The target was bacterial shikimate kinase.

Target sequence: MKIFLIGYRCTGKTTIGGILAQCLNFDFIDTDRLIEQHLESTILEIIEKQGWEKFRQIEKQTLLNTKKKINTVIATGGGIIIDHDNQQFIRKHGFCVWLDADIKTIMDRLNTDNKTRTSRPPLTNKDLFIETNEIVKIRKPLYKNTAHIRIDVSFHTPEEIVNIIDRRLKDVRQ

Starting binder sequence: SSEELRKRLIERARKLVKELAKKMGLTEAEAERIFSILARKIRRRPKLAKNLLKELEKKKGELIKMSPEDVYTEILMRYNPQ

Backbone model:
Amino acid sequence: MKIFLIGYRCTGKTTIGGILAQCLNFDFIDTDRLIEQHLESTILEIIEKQGWEKFRQIEKQTLLNTKKKINTVIATGGGIIIDHDNQQFIRKHGFCVWLDADIKTIMDRLNTDNKTRTSRPPLTNKDLFIETNEIVKIRKPLYKNTAHIRIDVSFHTPEEIVNIIDRRLKDVRQ
Amino acid sequence: SSEELRKRLIERARKLVKELAKKMGLTEAEAERIFSILARKIRRRPKLAKNLLKELEKKKGELIKMSPEDVYTEILMRYNPQ
């Protein structure tokens, strides 16, 4: 069995995915971490050095390399669903869970990550909200089209979300 | 400096949008909408925006065949790290 977690950044895909994999005694893969480990670079550095098209090709190949994985939870990047072939792969080759959060929850987590940094540009916070709101709005139909189930994570702990997913998996198997 | 890079990229983005507007017959509002998303990306992450502009310039032949809304959506959707 293969379980894909999709959703925008800061919805808890890696944290929830790790706990879910432990609960199921499954392997855990985070495709963004795997890319960064393999290339010994951050995704931002990869894009700066090799460009956007190359990063999306690497992302797609990393996803395709999961085809033969079994009993694995796979957390994906927020943009994995942009490529229609990736949407079809995820939906065909696993059970896809969309971790959905409201814009306030996403923004709170994004702002918390940078509280201790002194290098933030003055215009970034307004631009970050505008950009995030537009991206989440455009991507929602893509997440909806790819996912087998949607879970609102805005008001639950990671452990509660894992329990909900585990119950839904047992219902499907029956 | 980062300010000088942003200034150069803004000028490059204006040139690109001016070319698209001429070839596609964009309204003033459509051209400004496309420019505004490029300007936001340049202000936010100028090094990533530099690569974005390179890729858009390379694929101008594809962009001119799209609707103005599809160009806007393409830039917004494909050129975000997350």

All structures and effects on binding described here were predicted by computation, not measured.

## Mutant 1: position 80

The first mutation was p.Asn80Asp, in the binder's C-terminal loop. Asn80 rested against target Ile135 and made a backbone hydrogen bond to target Arg56. The variant showed essentially unchanged predicted binding, so the starting design remained the baseline. Asp80 kept both contacts and added a salt bridge to target Arg139. The new attraction may have been offset by the cost of drawing a charged group out of water.

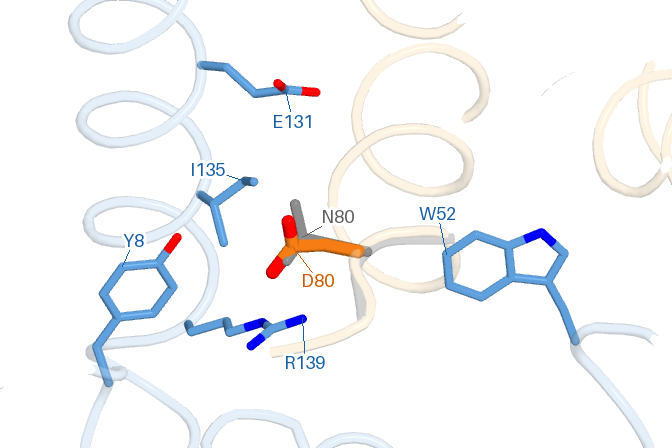
The p.Asn80Asp site, with the old side chain in gray, the new one in orange, and target residues including Ile135 and Arg139 in blue. Only one of the repeated predictions is pictured each time, with dashes for its possible hydrogen bonds; the discussion ignores those that don't recur across predictions.

## Mutant 2: position 40

In binder helix 2, p.Arg40Trp replaced an arginine that touched target Ile130 and formed a salt bridge with target Glu134. Computationally, this binder bound less favorably than the baseline and was set aside. Trp40 lay against target Asp127, Leu128 and Glu131, hydrogen bonding to the last. A flexible, positive side chain probably suited this acidic stretch better than a bulky neutral ring.

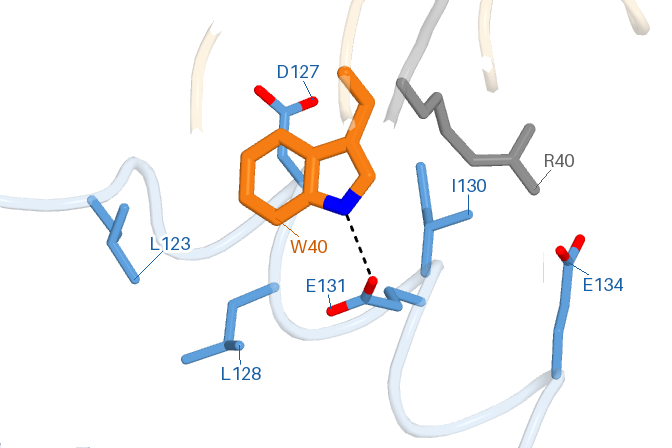
The p.Arg40Trp site with target Asp127, Leu128, Ile130, Glu131 and Glu134.

## Mutant 3: positions 80 and 82

Next came p.Asn80Asp + p.Gln82Phe. Asn80 contacted target Arg56 and Ile135, while the binder's terminal Gln82 leaned on target Arg9 and made a backbone hydrogen bond to target Arg139. Judged against the baseline, the pair conferred improved predicted binding and became the new baseline.

Phe82 packed against target Arg9 and Leu44, and its backbone bonded to that of target Gly78. Asp80 added a salt bridge and a backbone bond to target Arg139, although it sat near the negative target Glu131. Since p.Asn80Asp alone had changed little, the gain likely came from the ring's nonpolar packing, possibly helped by the aspartate.

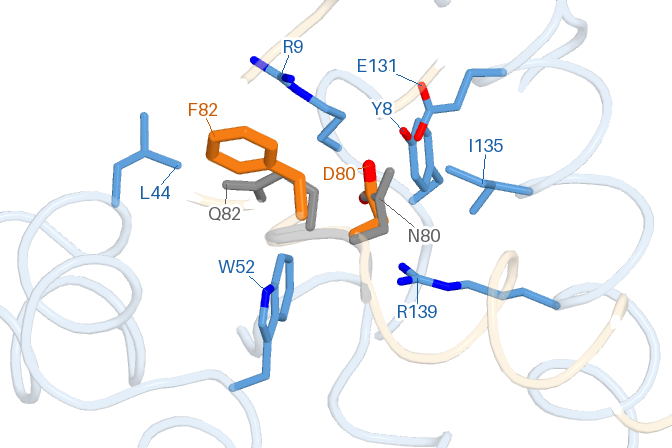
The p.Asn80Asp + p.Gln82Phe sites with target Arg9, Leu44, Ile135 and Arg139.

## Mutant 4: positions 51 and 80

The pair p.Asn51Phe + p.Asp80Ala replaced two polar binder residues. Asn51, in helix 3, hydrogen bonded to the target backbone at Ile47 and Glu48, and Asp80 paired with target Arg139. The variant showed reduced predicted binding and was dropped. Phe51 merely rested on target Glu48, and Ala80 no longer engaged target Arg139. Either loss of polar contacts could have been responsible.

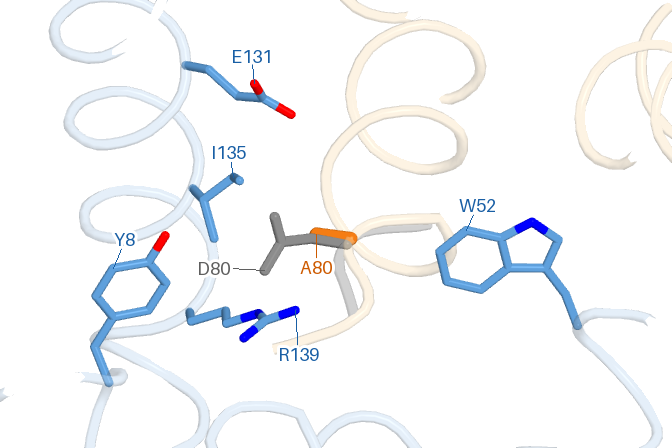
The p.Asp80Ala site with target Glu131, Ile135 and Arg139.

## Mutant 5: position 51

With p.Asn51Arg, a longer hydrogen bond donor replaced the asparagine that contacted target Ile47, Glu48 and Gly51. Computationally, this binder bound comparably to the baseline, which was retained. Arg51 bonded to the target backbone at Glu48 and Lys49 and lay along target Gln50 and Gly51, while binder Leu48 lost its backbone bond to target Trp52. This looked like an even trade.

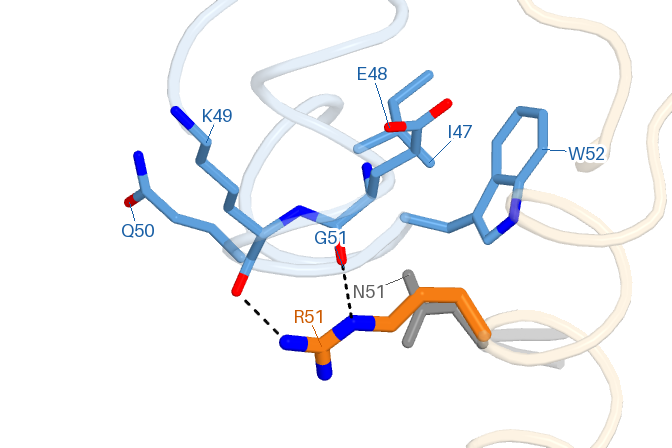
The p.Asn51Arg site with target residues Ile47 through Trp52.

## Mutant 6: position 47

Also in helix 3, p.Lys47Arg exchanged a lysine that lay against target Glu48. Judged against the baseline, it conferred no appreciable change in predicted binding and was not adopted. Arg47 kept the packing and formed a salt bridge with the same glutamate. Surface ion pairs compete with water, which may explain why this one added so little.

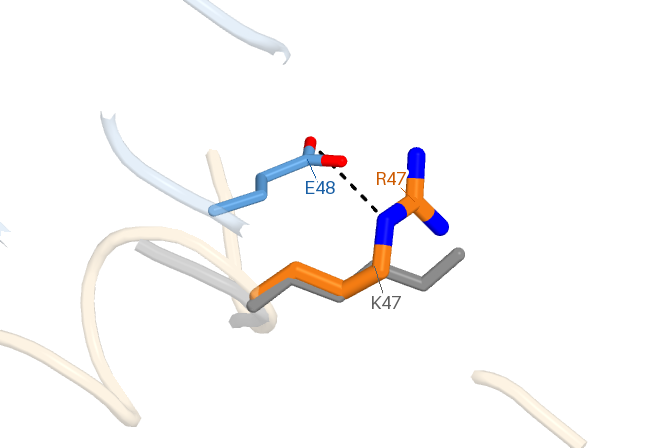
The p.Lys47Arg site with target Glu48.

## Mutant 7: position 81

The mutation p.Pro81Met altered a binder loop proline nestled against target Leu44 and Trp52. The variant showed weaker predicted binding and was discarded. Met81 touched the same residues, but binder Arg78 and Asp80 lost backbone bonds to target Arg56 and Arg139, respectively, and binder Phe82 came off target Leu44. Proline's rigid ring had probably helped position its neighbors.

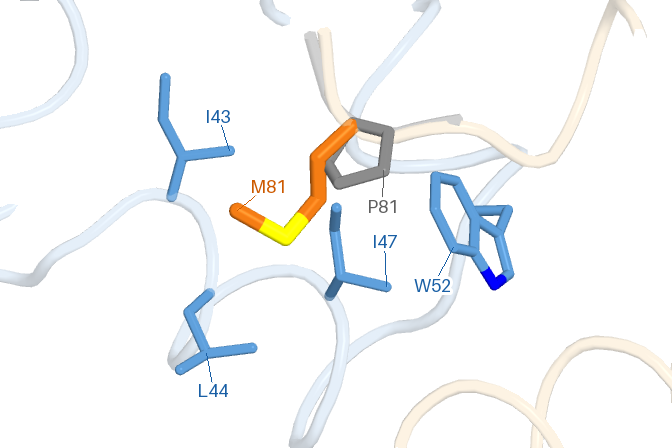
The p.Pro81Met site with target Ile43, Leu44, Ile47 and Trp52.

## Mutant 8: positions 77 and 81

In p.Met77Gly + p.Pro81Thr, the same proline changed along with a helix 4 methionine that covered target Ile82, Ile138 and Leu142. Computationally, this binder bound far less favorably than the baseline and was rejected. Gly77 kept only a backbone bond to target Arg139, Thr81 scarcely reached the target, and binder Asp80 lost its salt bridge. Reduced hydrophobic packing and a looser backbone were both plausible causes, though the mutations' effects could not be separated.

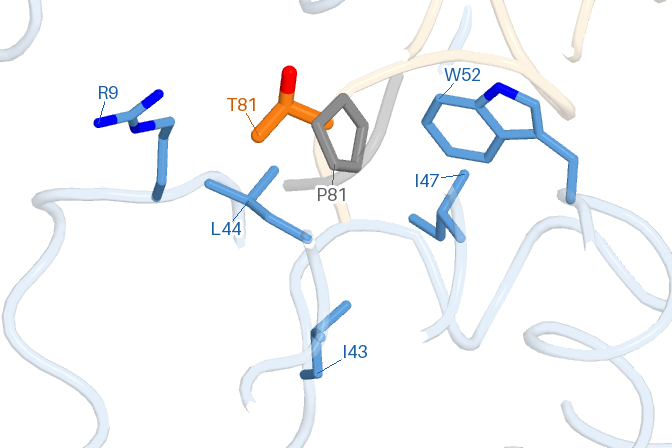
The p.Pro81Thr site with target Leu44, Ile47 and Trp52.

## Mutant 9: position 48

The mutation p.Leu48Tyr enlarged a helix 3 leucine seated against target Ile47, Glu48 and Trp52. Judged against the baseline, it conferred greatly diminished predicted binding and was not kept. Tyr48 reached target Leu44 and stopped packing against target Trp52, although the backbone bond to that residue survived. The longer, hydroxyl-tipped ring may have fitted poorly beside the tryptophan.

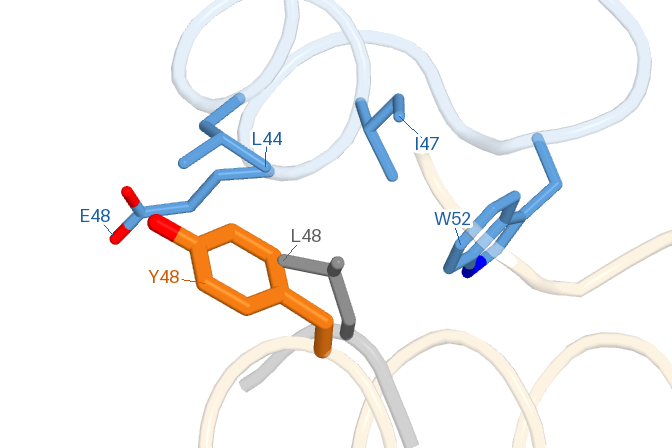
The p.Leu48Tyr site with target Leu44, Ile47, Glu48 and Trp52.

## Mutant 10: position 81

With p.Pro81Leu, a branched hydrophobic residue took the proline's place against target Leu44 and Trp52. The variant showed reduced predicted binding, so proline stayed. Like methionine, Leu81 preserved both contacts while binder Phe82 lost its hold on target Leu44. The repetition suggested that loop shape mattered more here than hydrophobicity alone.

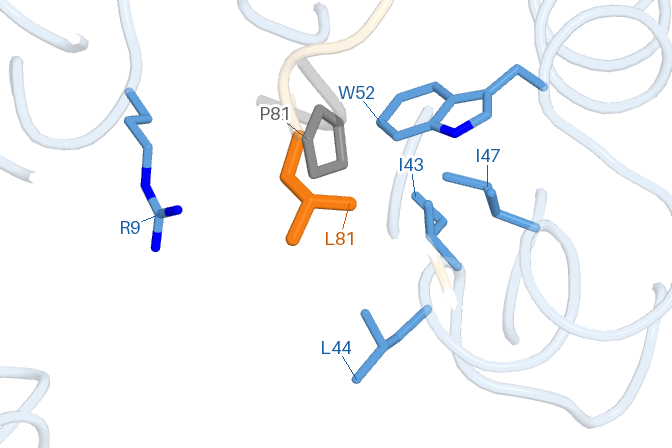
The p.Pro81Leu site with target Arg9, Leu44 and Trp52.

## Mutant 11: position 82

The mutation p.Phe82Ile removed the binder's terminal ring, which lay against target Arg9 and Leu44. Computationally, this binder compared unfavorably with the baseline and was set aside. Ile82 still touched target Arg9 but missed Leu44, and its backbone bond moved from target Gly78 to Gly79. The shorter side chain apparently could not span the same surface.

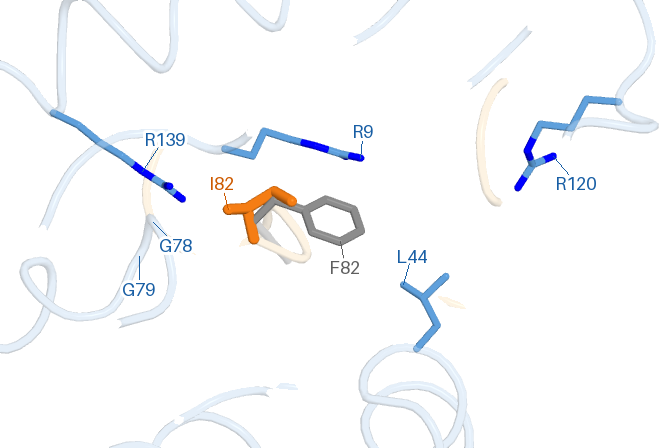
The p.Phe82Ile site with target Arg9, Leu44, Gly78 and Gly79.

## Mutant 12: positions 43, 45 and 81

This mutant combined p.Arg43Phe + p.Arg45Glu + p.Pro81Phe. Arg43 paired with target Asp127, Arg45 sat near the similarly charged target Arg9 and Arg120, and Pro81 touched target Leu44 and Trp52. Judged against the baseline, the set conferred much weaker predicted binding and was dropped. The binder could not be placed reliably on the target, so no contacts were available to explain the result.

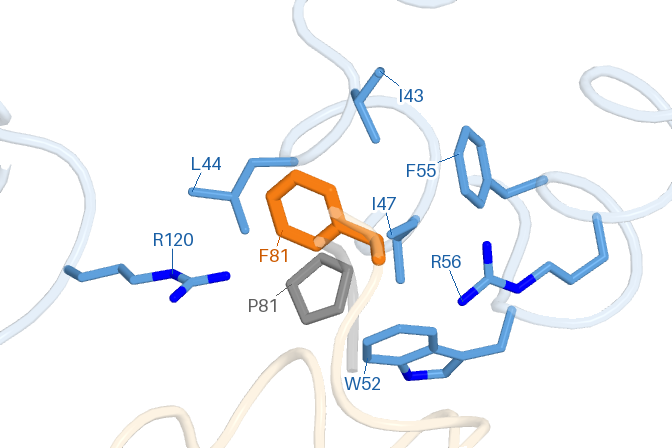
The p.Pro81Phe site with target Leu44, Ile47, Trp52 and Phe55.

## Mutant 13: positions 48, 80 and 82

Next was p.Leu48Ile + p.Asp80Ala + p.Phe82Gln. Leu48 sat against target Ile47, Glu48 and Trp52, Asp80 paired with target Arg139, and Phe82 spanned target Arg9 and Leu44. The variant showed reduced predicted binding and was not adopted. Ile48 packed much as before but lacked the backbone bond to target Trp52, Ala80 gave up the salt bridge, and Gln82 made only backbone bonds. Any of these changes could have contributed.

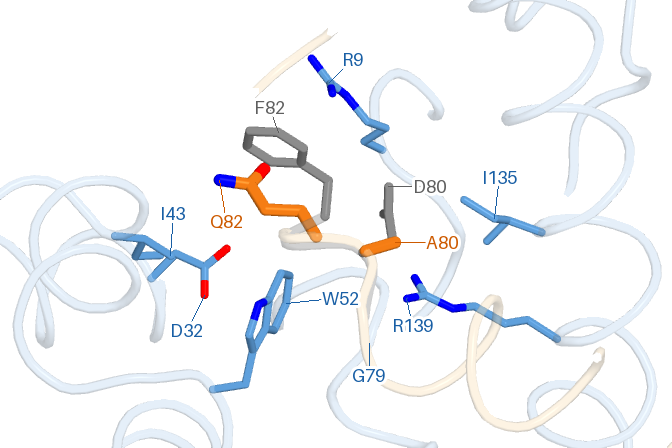
The p.Asp80Ala + p.Phe82Gln sites with target Arg9, Gly79, Ile135 and Arg139.

## Mutant 14: positions 47, 73 and 82

In p.Lys47Phe + p.Thr73Phe + p.Phe82Leu, the outgoing lysine touched target Glu48, the helix 4 threonine touched target Ile138, and the phenylalanine touched target Arg9 and Leu44. Computationally, this binder bound much less favorably than the baseline and was discarded. The new rings kept their predecessors' partners, whereas Leu82 retained only target Arg9. That loss echoed p.Phe82Ile, but the contacts did not fully explain the larger drop.

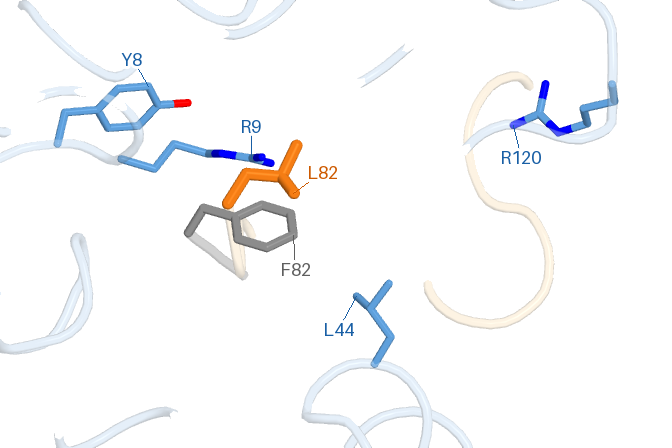
The p.Phe82Leu site with target Tyr8, Arg9, Leu44 and Arg120.

## Mutant 15: positions 40, 43 and 82

The set p.Arg40Asn + p.Arg43Lys + p.Phe82Gln replaced the helix 2 arginines paired with target Glu134 and Asp127, along with the ring on target Arg9 and Leu44. Judged against the baseline, it conferred diminished predicted binding and was rejected. Asn40 only rested on target Asp127, Lys43 found no lasting partner, and Gln82 hydrogen bonded to target Arg9 without reaching Leu44. Lost salt bridges and lost nonpolar packing may both have mattered.

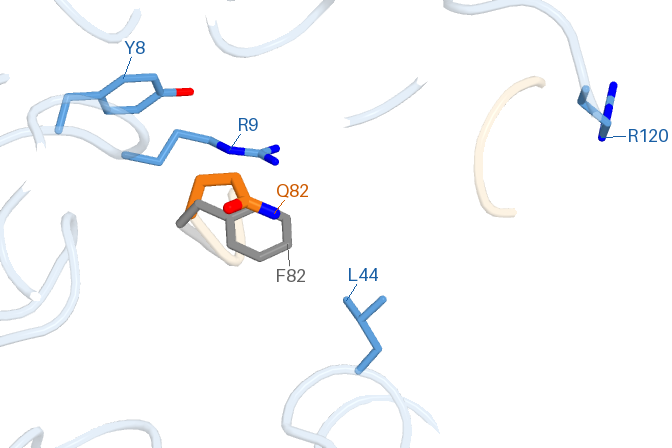
The p.Phe82Gln site with target Tyr8, Arg9, Leu44 and Arg120.

## Mutant 16: positions 41, 47 and 51

This mutant carried p.Lys41Phe + p.Lys47Arg + p.Asn51Arg. Lys41, in helix 2, formed a salt bridge with target Glu131, Lys47 touched target Glu48, and Asn51 bonded to the target backbone at Ile47 and Glu48. The variant showed improved predicted binding, and all three mutations joined the baseline.

Phe41 left the glutamate to pack against target Trp52, which binder Arg51 and Leu52 now also touched. Arg47 paired with target Glu48, Arg51 bonded to the target backbone at Glu48 and Lys49, and binder Arg40 switched its salt bridge from target Glu134 to Glu131. Fuller enclosure of the tryptophan was a likely benefit. Neither new arginine had helped alone, but Phe41 was never tested separately, so the gain may have required the combination.

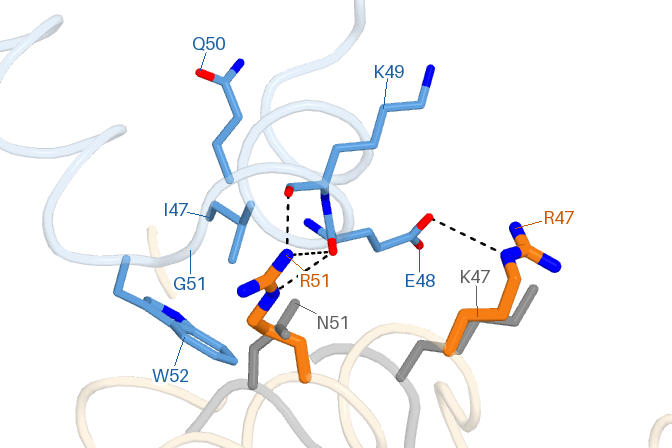
The p.Lys47Arg + p.Asn51Arg sites with target residues Ile47 through Trp52.

## Mutant 17: position 79

At the end of helix 4, p.Tyr79Val replaced a tyrosine that, in this baseline, packed against target Leu123 and Glu131 and hydrogen bonded to the latter. Computationally, this binder bound more favorably than the baseline and replaced it. Val79 only grazed target Glu131, while binder Phe82 regained a backbone bond to target Gly78 that the preceding baseline lacked. The local contacts did not explain the gain, but a smaller residue may have let the terminal loop settle.

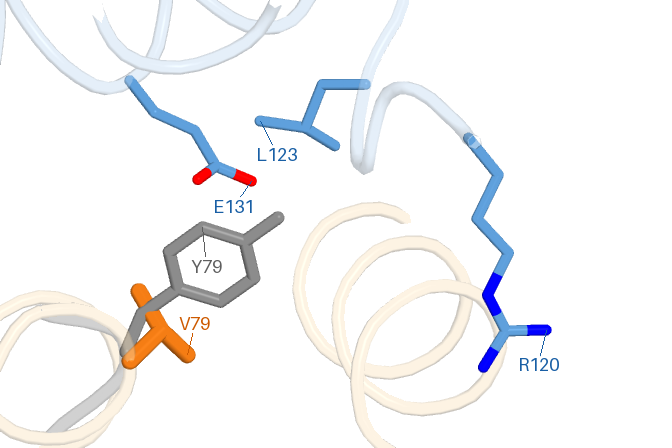
The p.Tyr79Val site with target Arg120, Leu123 and Glu131.

## Mutant 18: positions 44, 55 and 80

The set p.Arg44Glu + p.Glu55Ile + p.Asp80Gln changed three charged binder residues. Arg44 touched target Leu123 and paired with target Glu131, Glu55 lay on target Trp52, and Asp80 by now paired with target Arg9. Judged against the baseline, the set conferred sharply diminished predicted binding and was dropped. Glu44 hardly met the target and Gln80 lost the salt bridge, while Ile55 stayed on the tryptophan. Poorer charge matching was a likely cause, though no single mutation could be blamed.

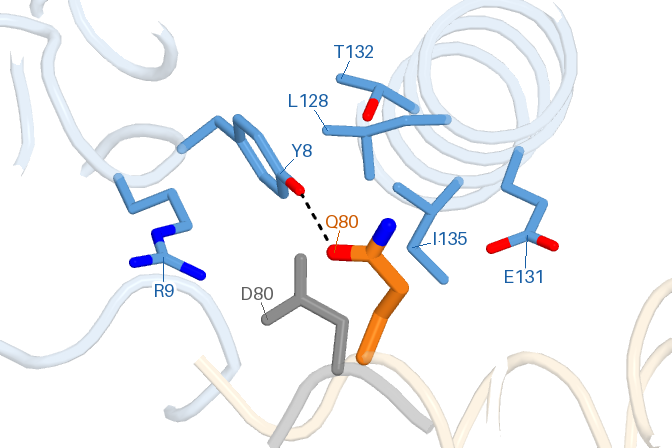
The p.Asp80Gln site with target Tyr8, Arg9 and Ile135.

## The resulting design

The best design carried p.Lys41Phe + p.Lys47Arg + p.Asn51Arg + p.Tyr79Val + p.Asn80Asp + p.Gln82Phe. Its predicted binding was far better than that of the starting design, and its interface was modelled with confidence.

Final binder sequence: SSEELRKRLIERARKLVKELAKKMGLTEAEAERIFSILARFIRRRPRLAKRLLKELEKKKGELIKMSPEDVYTEILMRVDPF

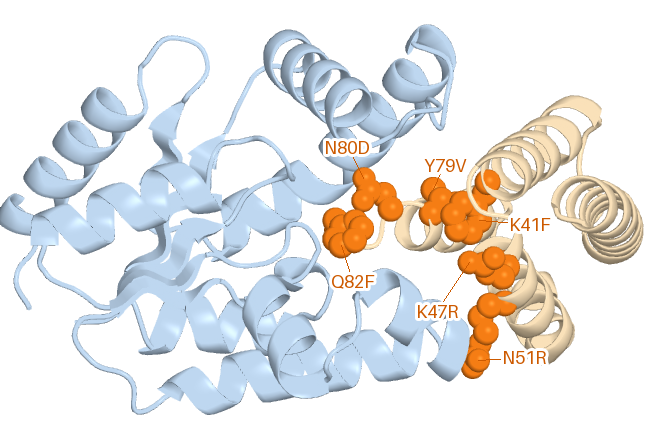
The whole final complex, with the target in pale blue, the binder in pale orange, and side chains that differ from the start as orange spheres.

The predictions favored a binder that surrounded target Trp52, with an aromatic ring at position 41, leucines at 48 and 52, and an arginine at 51 that also reached the target backbone. In the binder's terminal loop, they favored an aspartate at 80 near the target's arginines, a proline at 81, and a phenylalanine at 82 spanning target Arg9 and Leu44, all preceded by a compact valine at 79. Binder arginines at 40, 44 and 47 matched the acidic target Glu131 and Glu48, while binder Leu76 and Met77 covered the nonpolar patch around target Ile135 and Ile138.

The clearest changes to avoid, by these predictions, were replacing binder Pro81, giving up the ring at 82, and placing tyrosine at 48 or tryptophan at 40. Glycine at 77, a negative charge at 44 and removal of the charge at 80 also appeared unfavorable, although only in combination with other mutations.